# Substitutions in an antibody Fv against bacterial archease

The target is bacterial archease: MERYRLFDHTADVGMELFGKSKQELFSNAAAALTDIIFGGPGKDGGVIYRFEVKSSDIEMLLVEYLSELSYIMQVKRLVPARFTIEFTGENHLACNVSGEKFDPSVHGYQTEVKTVTYHKLIVERNSDGSYYARVILDV

The starting Fv, numbered sequentially along each chain: VH: EVQLQQSGGELAKPGASVKMSCKSSGYTFTSYEMHWAKQAAGAGLEWIGYIYPGGGSTAYNAAFKGKATLAADKSSSTAYMAAAALTSEDSAVYYCARVDLYGLDYWGQGTTLTVSS VL: DVLMTQAPLTLPVSLGDQASISCRSSQALVFGNGNSYVEWYLQKPGQSPALLIYKTSNRASGVPDRFSGSGSGTDFTLKISRVEAEDLGVYYCFQDLYEVPTFGGGTKLEIK

Predicted structure:
Amino acid sequence: MERYRLFDHTADVGMELFGKSKQELFSNAAAALTDIIFGGPGKDGGVIYRFEVKSSDIEMLLVEYLSELSYIMQVKRLVPARFTIEFTGENHLACNVSGEKFDPSVHGYQTEVKTVTYHKLIVERNSDGSYYARVILDV
Amino acid sequence: EVQLQQSGGELAKPGASVKMSCKSSGYTFTSYEMHWAKQAAGAGLEWIGYIYPGGGSTAYNAAFKGKATLAADKSSSTAYMAAAALTSEDSAVYYCARVDLYGLDYWGQGTTLTVSS
Amino acid sequence: DVLMTQAPLTLPVSLGDQASISCRSSQALVFGNGNSYVEWYLQKPGQSPALLIYKTSNRASGVPDRFSGSGSGTDFTLKISRVEAEDLGVYYCFQDLYEVPTFGGGTKLEIK
């Protein structure tokens, strides 16, 4: 039932991610990033953004997916409440993100994430079909 | 289909105020920001500000703080821009535009404001 | 504010010519994900602006493939491989990466 674990890595922040499926892994990754940036999810305020990501492999897909979410959270100022992820091909996904606009009188901005890095990046599929990933964020 | 229909042209005297509207249809009004831009005759586009109708939050270009006021009426799916203390410098076409994640994907037809001498 | 400087201000062409419009920003328009976020808009005579390009190089829906965007950092380019009559008008670059979104000054594409 553990979705993710956060850890310090020198001056950066790391995420260990768990999922029973690729879809659950990516959903939990998005939740972890939201936790790092905002300290938790927002409410459903009716703001919806949709994006697609296509990559060469699952590790690259995860980094590009999280990097686009980081842009949505920090530049478009969305505090996510919910993610809907659809895998539309090998290493290709579409994501709907819903939530509310960031309001400094209501929301905290815990951590600025500069980059989702490739440092010590791994995505492993276990023999039972479940997934583990580790991602280091440059903060 | 997404449509943004702006109110008709305005003729105003210096010192007056005007309020123009942008009525939306074909999408959920409260789910997208509405942005406003000014285009004076023979000039380029200048960003004024936005309103998020769902939560009511706004942000403004510093050049338009105190000049422009943005509002939204959820029940009529209509965004408004008011401009006060008008001068000839305020004569322009004013556009509303919806923002999607990566761009201003639908624009109103523009409202022409003429401030006489 | 991020200044977006376009060149040329006026670009006279013959139909069928290749056209190239530049946009230079006063700050880098690269987010930490490595992507550059520049948009291009076309305003045809008597019309509202319309989105052509987003994320520097992606064409908006319905935009012909003769339009292409490129660039990184502070230097961005819009190219039209064969100018058609429907392409005439004023082109604006735009950034919404920093707190106050800004337009370039515009480039008028016209028949010489």
């Amino acid at each position: 039932m553990e979705r993710y674990r956060l850890f310090d890595h020198t001056a950066d922040v790391g995420m260990e991610l768990f999922g029973k499926s690729k879809q659950e892994l990516f959903s939990n990754a998005a939740a972890a990033l939201t936790d790092i940036i905002f300290g938790g999810p927002g409410k459903d305020g009716g703001v919806i953004y949709r994006f697609e990501v296509k990559s060469s492999d699952i590790e690259m897909l995860l980094v590009e997916y999280l990097s686009e979410l980081s842009y949505i959270m920090q530049v478009k100022r969305l505090v996510p409440a919910r993610f809907t992820i659809e895998f539309t091909g090998e290493n290709h996904l579409a994501c709907n993100v819903s939530g509310e606009k960031f309001d400094p009188s209501v929301h905290g901005y815990q951590t600025e994430v500069k980059t989702v890095t490739y440092h010590k990046l791994i995505v492993e599929r276990n023999s039972d079909g479940s997934y583990y990933a580790r991602v280091i964020l440059d903060v | 289909e997404v449509q943004l229909q702006q109110s008709g042209g305005e003729l105003a005297k210096p010192g007056a105020s005007v309020k123009m509207s942008c009525k939306s249809s074909g999408y959920t009004f409260t789910s997208y920001e509405m942005h406003w831009a000014k285009q004076a005759a023979g000039a380029g586009l200048e960003w004024i500000g936005y309103i998020y109708p769902g939560g009511g939050s706004t942000a403004y270009n510093a050049a338009f703080k105190g000049k422009a006021t943005l509002a939204a009426d959820k029940s009529s799916s209509t965004a408004y821009m008011a401009a006060a203390a008008l001068t000839s410098e305020d004569s322009a076409v004013y556009y509303c535009a919806r923002v999607d994640l990566y761009g201003l994907d639908y624009w109103g037809q523009g409202t022409t404001l003429t401030v006489s001498s | 504010d991020v200044l977006m400087t376009q060149a040329p201000l006026t670009l006279p062409v013959s139909l069928g010519d290749q056209a190239s419009i530049s946009c230079r920003s006063s700050q880098a328009l690269v987010f930490g994900n490595g992507n550059s976020y520049v948009e291009w808009y076309l305003q045809k005579p008597g019309q509202s602006p319309a989105l052509l390009i987003y994320k520097t190089s992606n064409r908006a829906s319905g935009v012909p493939d003769r339009f292409s965007g490129s660039g990184s950092g502070t230097d961005f380019t819009l190219k039209i491989s064969r100018v058609e009559a429907e392409d005439l008008g004023v082109y604006y670059c735009f950034q919404d990466l920093y707190e106050v979104p800004t337009f370039g000054g515009g480039t008028k594409l016209e028949i010489k």

All structures and effects on binding here are a prediction model's estimates, and none has been measured.

## VL Y37N

VL Y37, in CDR-L1, hydrogen-bonds to target E68 and packs against target Y71, both on a helix. Asparagine here is predicted to be severely damaging, and the model cannot place the mutant with confidence. Asparagine can still donate a hydrogen bond, but it is probably too short to reach E68 and has no ring to lay against Y71.

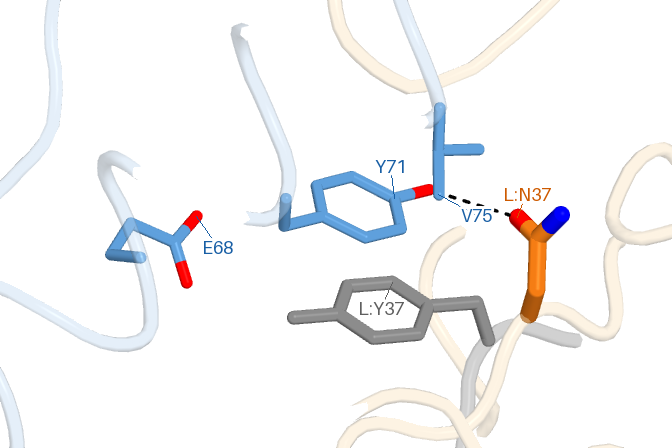
VL Y37N beside target E68, Y71 and V75, with the old side chain in gray, the new one in orange and target residues in blue. Throughout, dashed lines are the polar contacts of just the one model drawn; the text follows the consensus of the predictions, so the two can differ.

## VH L101A

VH L101, in CDR-H3, lies against target Y49, I72 and K76, and its backbone hydrogen-bonds to K76. With alanine, predicted affinity falls sharply. No reliable pose emerges. Alanine keeps the backbone groups, so the likely loss is the hydrophobic bulk that fits between the target's strand and helix.

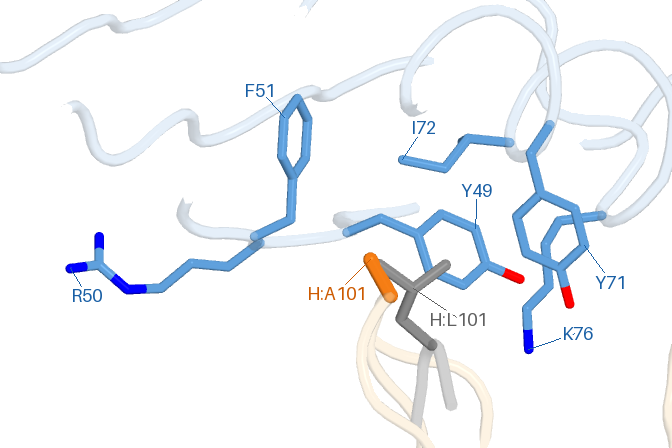
VH L101A with target Y49, R50, F51, Y71, I72 and K76.

## VL L97Y

VL L97, in CDR-L3, rests on target V75. The tyrosine mutant scores about level with the incumbent, still the starting design, so leucine stays. The ring touches Y71 as well as V75, but VH Y50 loses a hydrogen bond to target R77, VH L101 its bond to K76, and VH Y102 its packing on E68. Gains and losses may simply cancel.

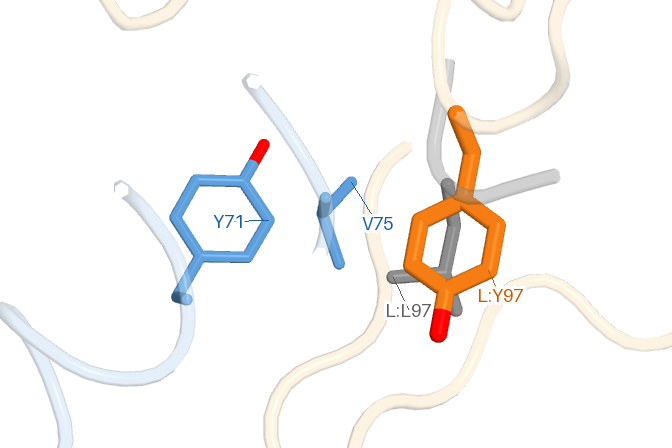
VL L97Y next to target Y71 and V75.

## VH Y50I

VH Y50, in CDR-H2, both hydrogen-bonds to and leans on target R77. Isoleucine is predicted to be tolerated, with no gain, and is not kept. It makes no lasting target contact. VH E33 picks up a hydrogen bond to target Y49, while VH L101 loses its K76 bond and VH Y102 its Y71 packing. The tyrosine's hold on R77 appears dispensable.

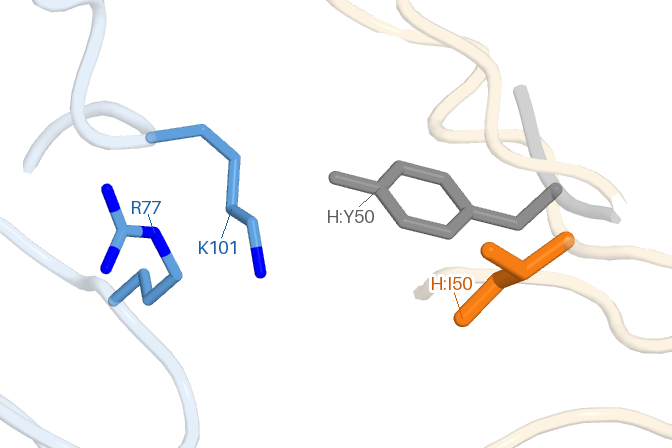
VH Y50I near target R77 and K101.

## VH Y102W

VH Y102, in CDR-H3, hydrogen-bonds to target E68 and packs against E68 and Y71. By the model, the tryptophan mutant is far less likely to bind, and its placement is uncertain. Being aromatic is apparently not enough: the indole lacks the hydroxyl and may be too wide for this space.

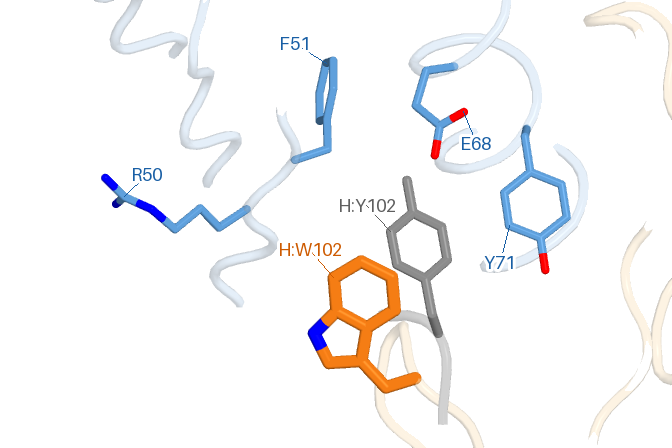
VH Y102W among target R50, F51, E68 and Y71.

## VH G55L

VH G55, in CDR-H2, has no consistent contact with the target. Leucine is predicted to stabilize the complex greatly, and this mutant becomes the incumbent.

The new side chain packs against D103 in a target loop, while VH Y52 loses contact with target V47. Over on the other chain, VL N33 gains hydrogen bonds to target S67 and the backbone of V116. The benefit plausibly comes from covering unused surface, perhaps helped by a subtle reseating of the whole Fv.

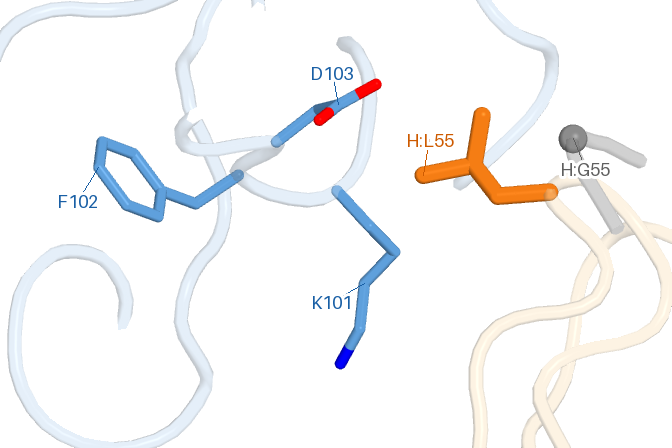
VH G55L beside target K101, F102 and D103.

## VH S31N

VH S31, in CDR-H1, hydrogen-bonds to the backbone of G46 in a target loop. The asparagine mutant is superior by the score and takes over as the incumbent, carrying G55L with it. Asparagine keeps the G46 bond and adds packing on target V47. VH E33 stops packing against target K101 but retains their salt bridge. A slightly longer polar side chain seems to suit this loop, reaching more surface while still satisfying the backbone.

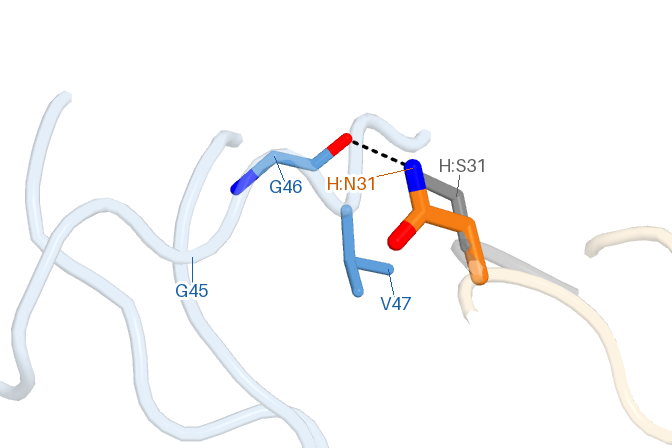
VH S31N alongside target G45, G46 and V47.

## VH E33D

VH E33, in CDR-H1, forms a salt bridge with target K101. Predicted affinity is essentially unchanged with aspartate, so the incumbent stands. The shorter acid pairs with both K101 and R77, and VH Y50 gains packing on R77. Negative charge seems to matter more than length here, and the extra salt bridge brings no evident benefit.

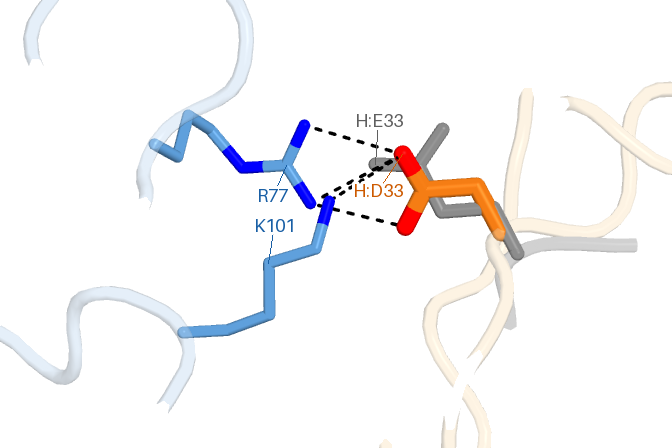
VH E33D with target R77 and K101.

## VH Y52F

VH Y52, in CDR-H2, packs against target K101. Phenylalanine is predicted to be tolerated but no better, and tyrosine remains. The ring still lies on K101, and VL N33 adds a contact with target V116. The hydroxyl therefore looks unnecessary, as expected if the ring mainly covers the lysine's hydrocarbon stretch.

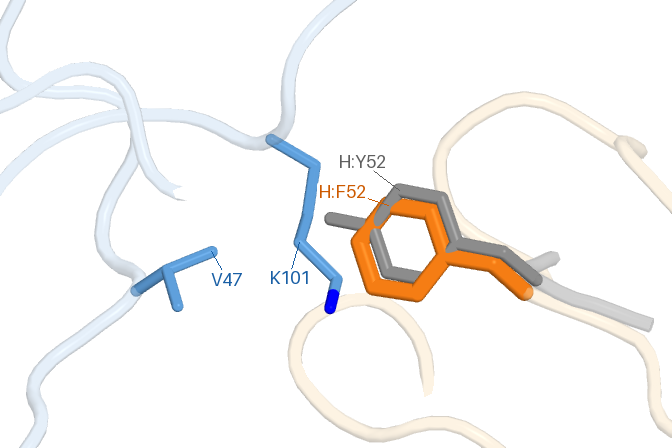
VH Y52F near target V47 and K101.

## VL G32D

VL G32, in CDR-L1, only grazes target K114 and T115. Aspartate is predicted to destabilize the complex badly. It packs on K114 but also brings its negative charge close to target E112. Next door, VL N33 loses its bond to V116 and trades its S67 side-chain bond for a backbone bond and packing, while VL L97 loses contact with target Y71. Repulsion and a disturbed loop are both plausible causes.

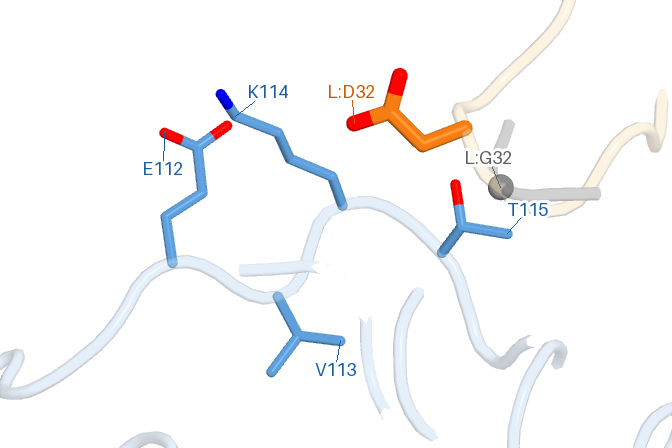
VL G32D beside target E112, V113, K114 and T115.

## VH Y52N

This substitution puts a small amide in place of the VH Y52 ring that lies on target K101. The mutant is far inferior by the score.

The Fv shifts, and the asparagine hydrogen-bonds to the backbone of target G45. VH N31 leaves G46 and V47 for target I48, VH Y50 moves onto K101, and VH L55 comes off D103. The contacts made by both adopted substitutions are thus gone. Since phenylalanine is tolerated, the ring probably helps hold this side of the interface in register.

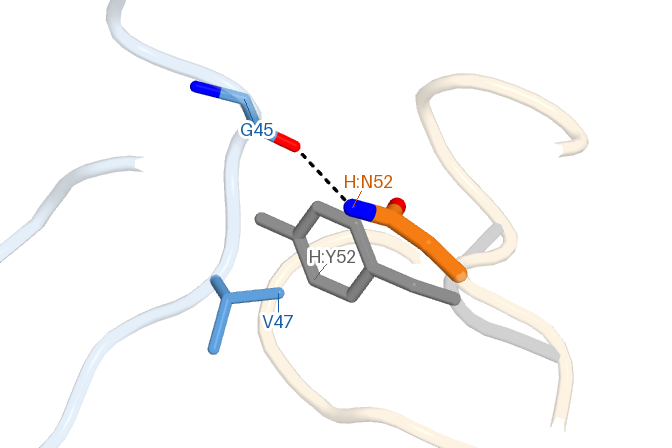
VH Y52N with target G45 and V47, the earlier binder superimposed on the mutant's pose.

## VH V99G

VH V99, in CDR-H3, just brushes target K76. The glycine mutant is much less likely to bind, by the model, which finds no dependable pose. So light a contact does not explain the result. Valine may instead support the loop that presents VH L101 and Y102, which glycine would leave more flexible.

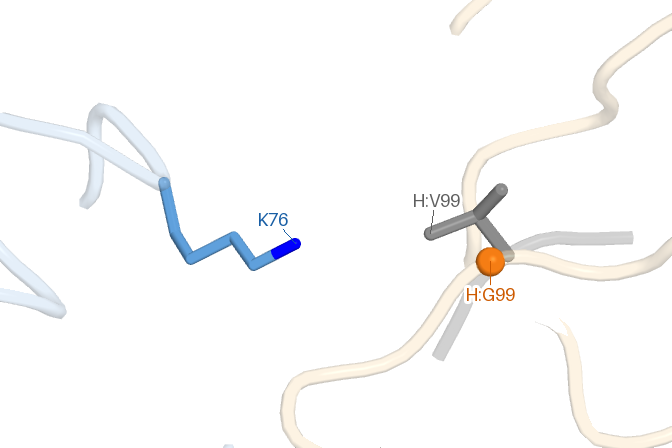
VH V99G next to target K76.

## VH E33R

Arginine reverses the charge of VH E33, the salt-bridge partner of target K101. Predicted affinity falls steeply, and the complex can no longer be modelled with confidence. A long cation near target K101 and R77 would presumably be repelled, which fits with aspartate being accepted at this position.

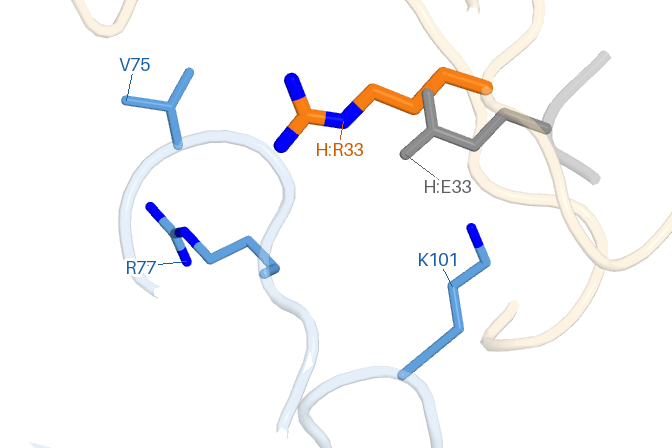
VH E33R with target V75, R77 and K101.

## VH N31G

VH N31 hydrogen-bonds to the target's G46 backbone and packs on V47. Replacing it with glycine is predicted to be highly damaging. Glycine hardly reaches either residue. The three residues tried suggest a simple progression: glycine offers little, serine supplies the hydrogen bond, and asparagine supplies both the bond and packing.

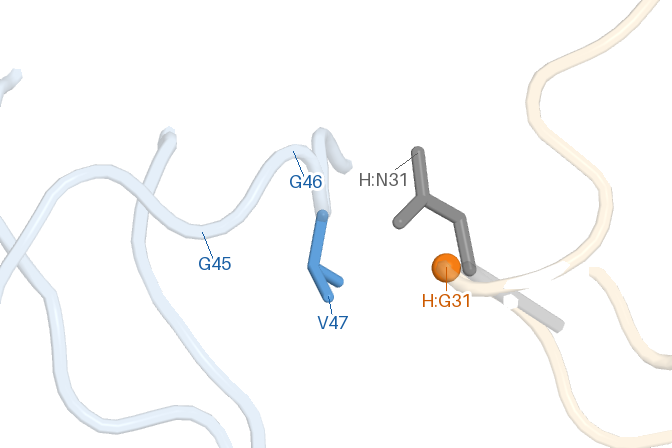
VH N31G alongside target G45, G46 and V47.

## VL Y37W

In the incumbent, VL Y37 hydrogen-bonds to target E68 and packs against both E68 and Y71. The tryptophan mutant is inferior by the score. It preserves the packing but loses the hydrogen bond. VH L101 replaces VH Y102 against Y71, and VH E33 regains packing on target K101. A large ring apparently does part of the job, with tyrosine's hydroxyl likely supplying the rest.

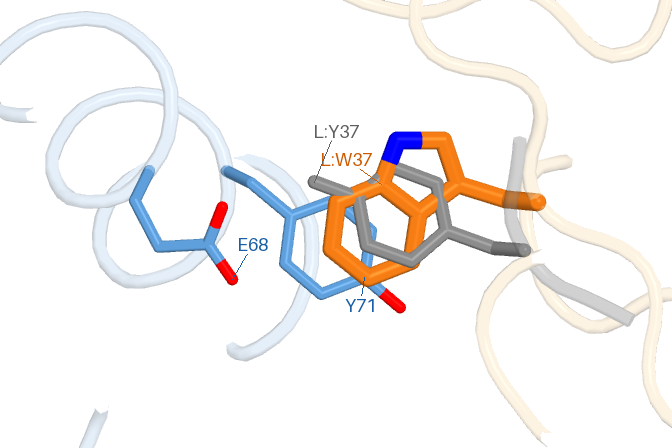
VL Y37W against target E68 and Y71.

## VL Y37N with VH S31N and G55L

Asparagine again replaces VL Y37, the partner of target E68 and Y71, this time in the incumbent with its two VH substitutions. It is predicted to destabilize the complex severely, and again no trustworthy pose results. The VH gains evidently cannot compensate. Tryptophan's milder penalty suggests that ring packing matters here in its own right.

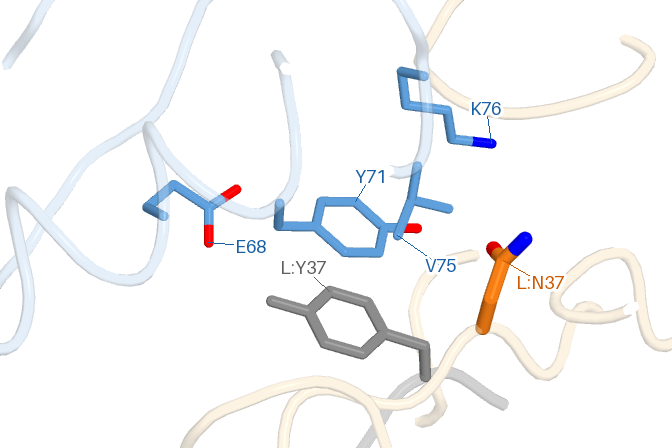
VL Y37N with target E68, Y71, V75 and K76.

## VL F31S

VL F31, in CDR-L1, spreads across target S70, Y71 and V75. With serine, the model finds binding far less likely and settles on no convincing pose. A small polar side chain presumably leaves this largely hydrophobic face of the helix uncovered.

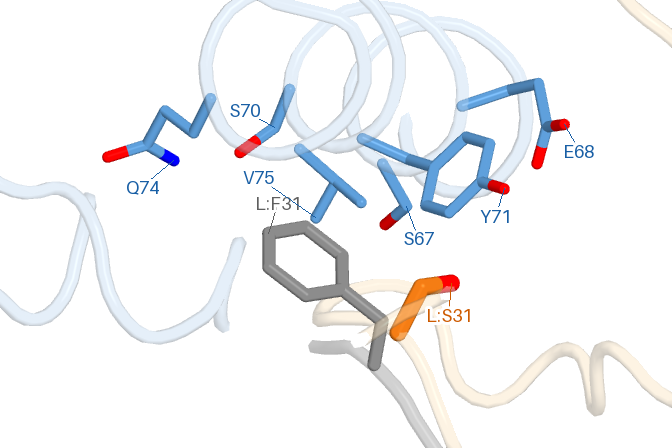
VL F31S with target S67, E68, S70, Y71, Q74 and V75, the mutant superimposed on the incumbent's pose.

## The final design and what archease wants

The best design overall carries VH S31N and G55L. It is far superior to the start by the score, and its interface is predicted with confidence.

Final sequence: VH: EVQLQQSGGELAKPGASVKMSCKSSGYTFTNYEMHWAKQAAGAGLEWIGYIYPGLGSTAYNAAFKGKATLAADKSSSTAYMAAAALTSEDSAVYYCARVDLYGLDYWGQGTTLTVSS VL: DVLMTQAPLTLPVSLGDQASISCRSSQALVFGNGNSYVEWYLQKPGQSPALLIYKTSNRASGVPDRFSGSGSGTDFTLKISRVEAEDLGVYYCFQDLYEVPTFGGGTKLEIK

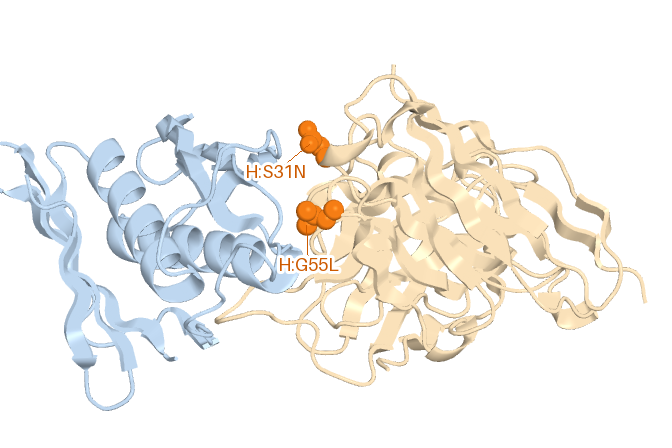
The whole final complex, with the target in pale blue, the binder in pale orange and side chains that differ from the start as orange spheres.

The predictions favor a hydrophobic and aromatic core on the target helix around E68, Y71, I72 and V75. That means leucine at VH 101, phenylalanine at VL 31, and tyrosines at VH 102 and VL 37, each hydrogen-bonding to E68. VH V99 is worth keeping, possibly for loop shape. VL K55 and D96 add salt bridges to target E68 and K76, and VL N33 and N35 add hydrogen bonds, though none of these four is tested by substitution.

At the target's loops, the model prefers an acid at VH 33 and an aromatic ring at VH 52, both facing K101. It also favors asparagine at VH 31 against G46 and V47, and leucine at VH 55 against D103. VH 50 and VL 97 each accept the one alternative tried.

The predictions argue against shrinking the core side chains, swapping either E68-bonding tyrosine for tryptophan, losing the ring at VH 52, or putting glycine at VH 31 or 99. They also disfavor placing like charges together, whether arginine at VH 33 near target K101 or aspartate at VL 32 near target E112.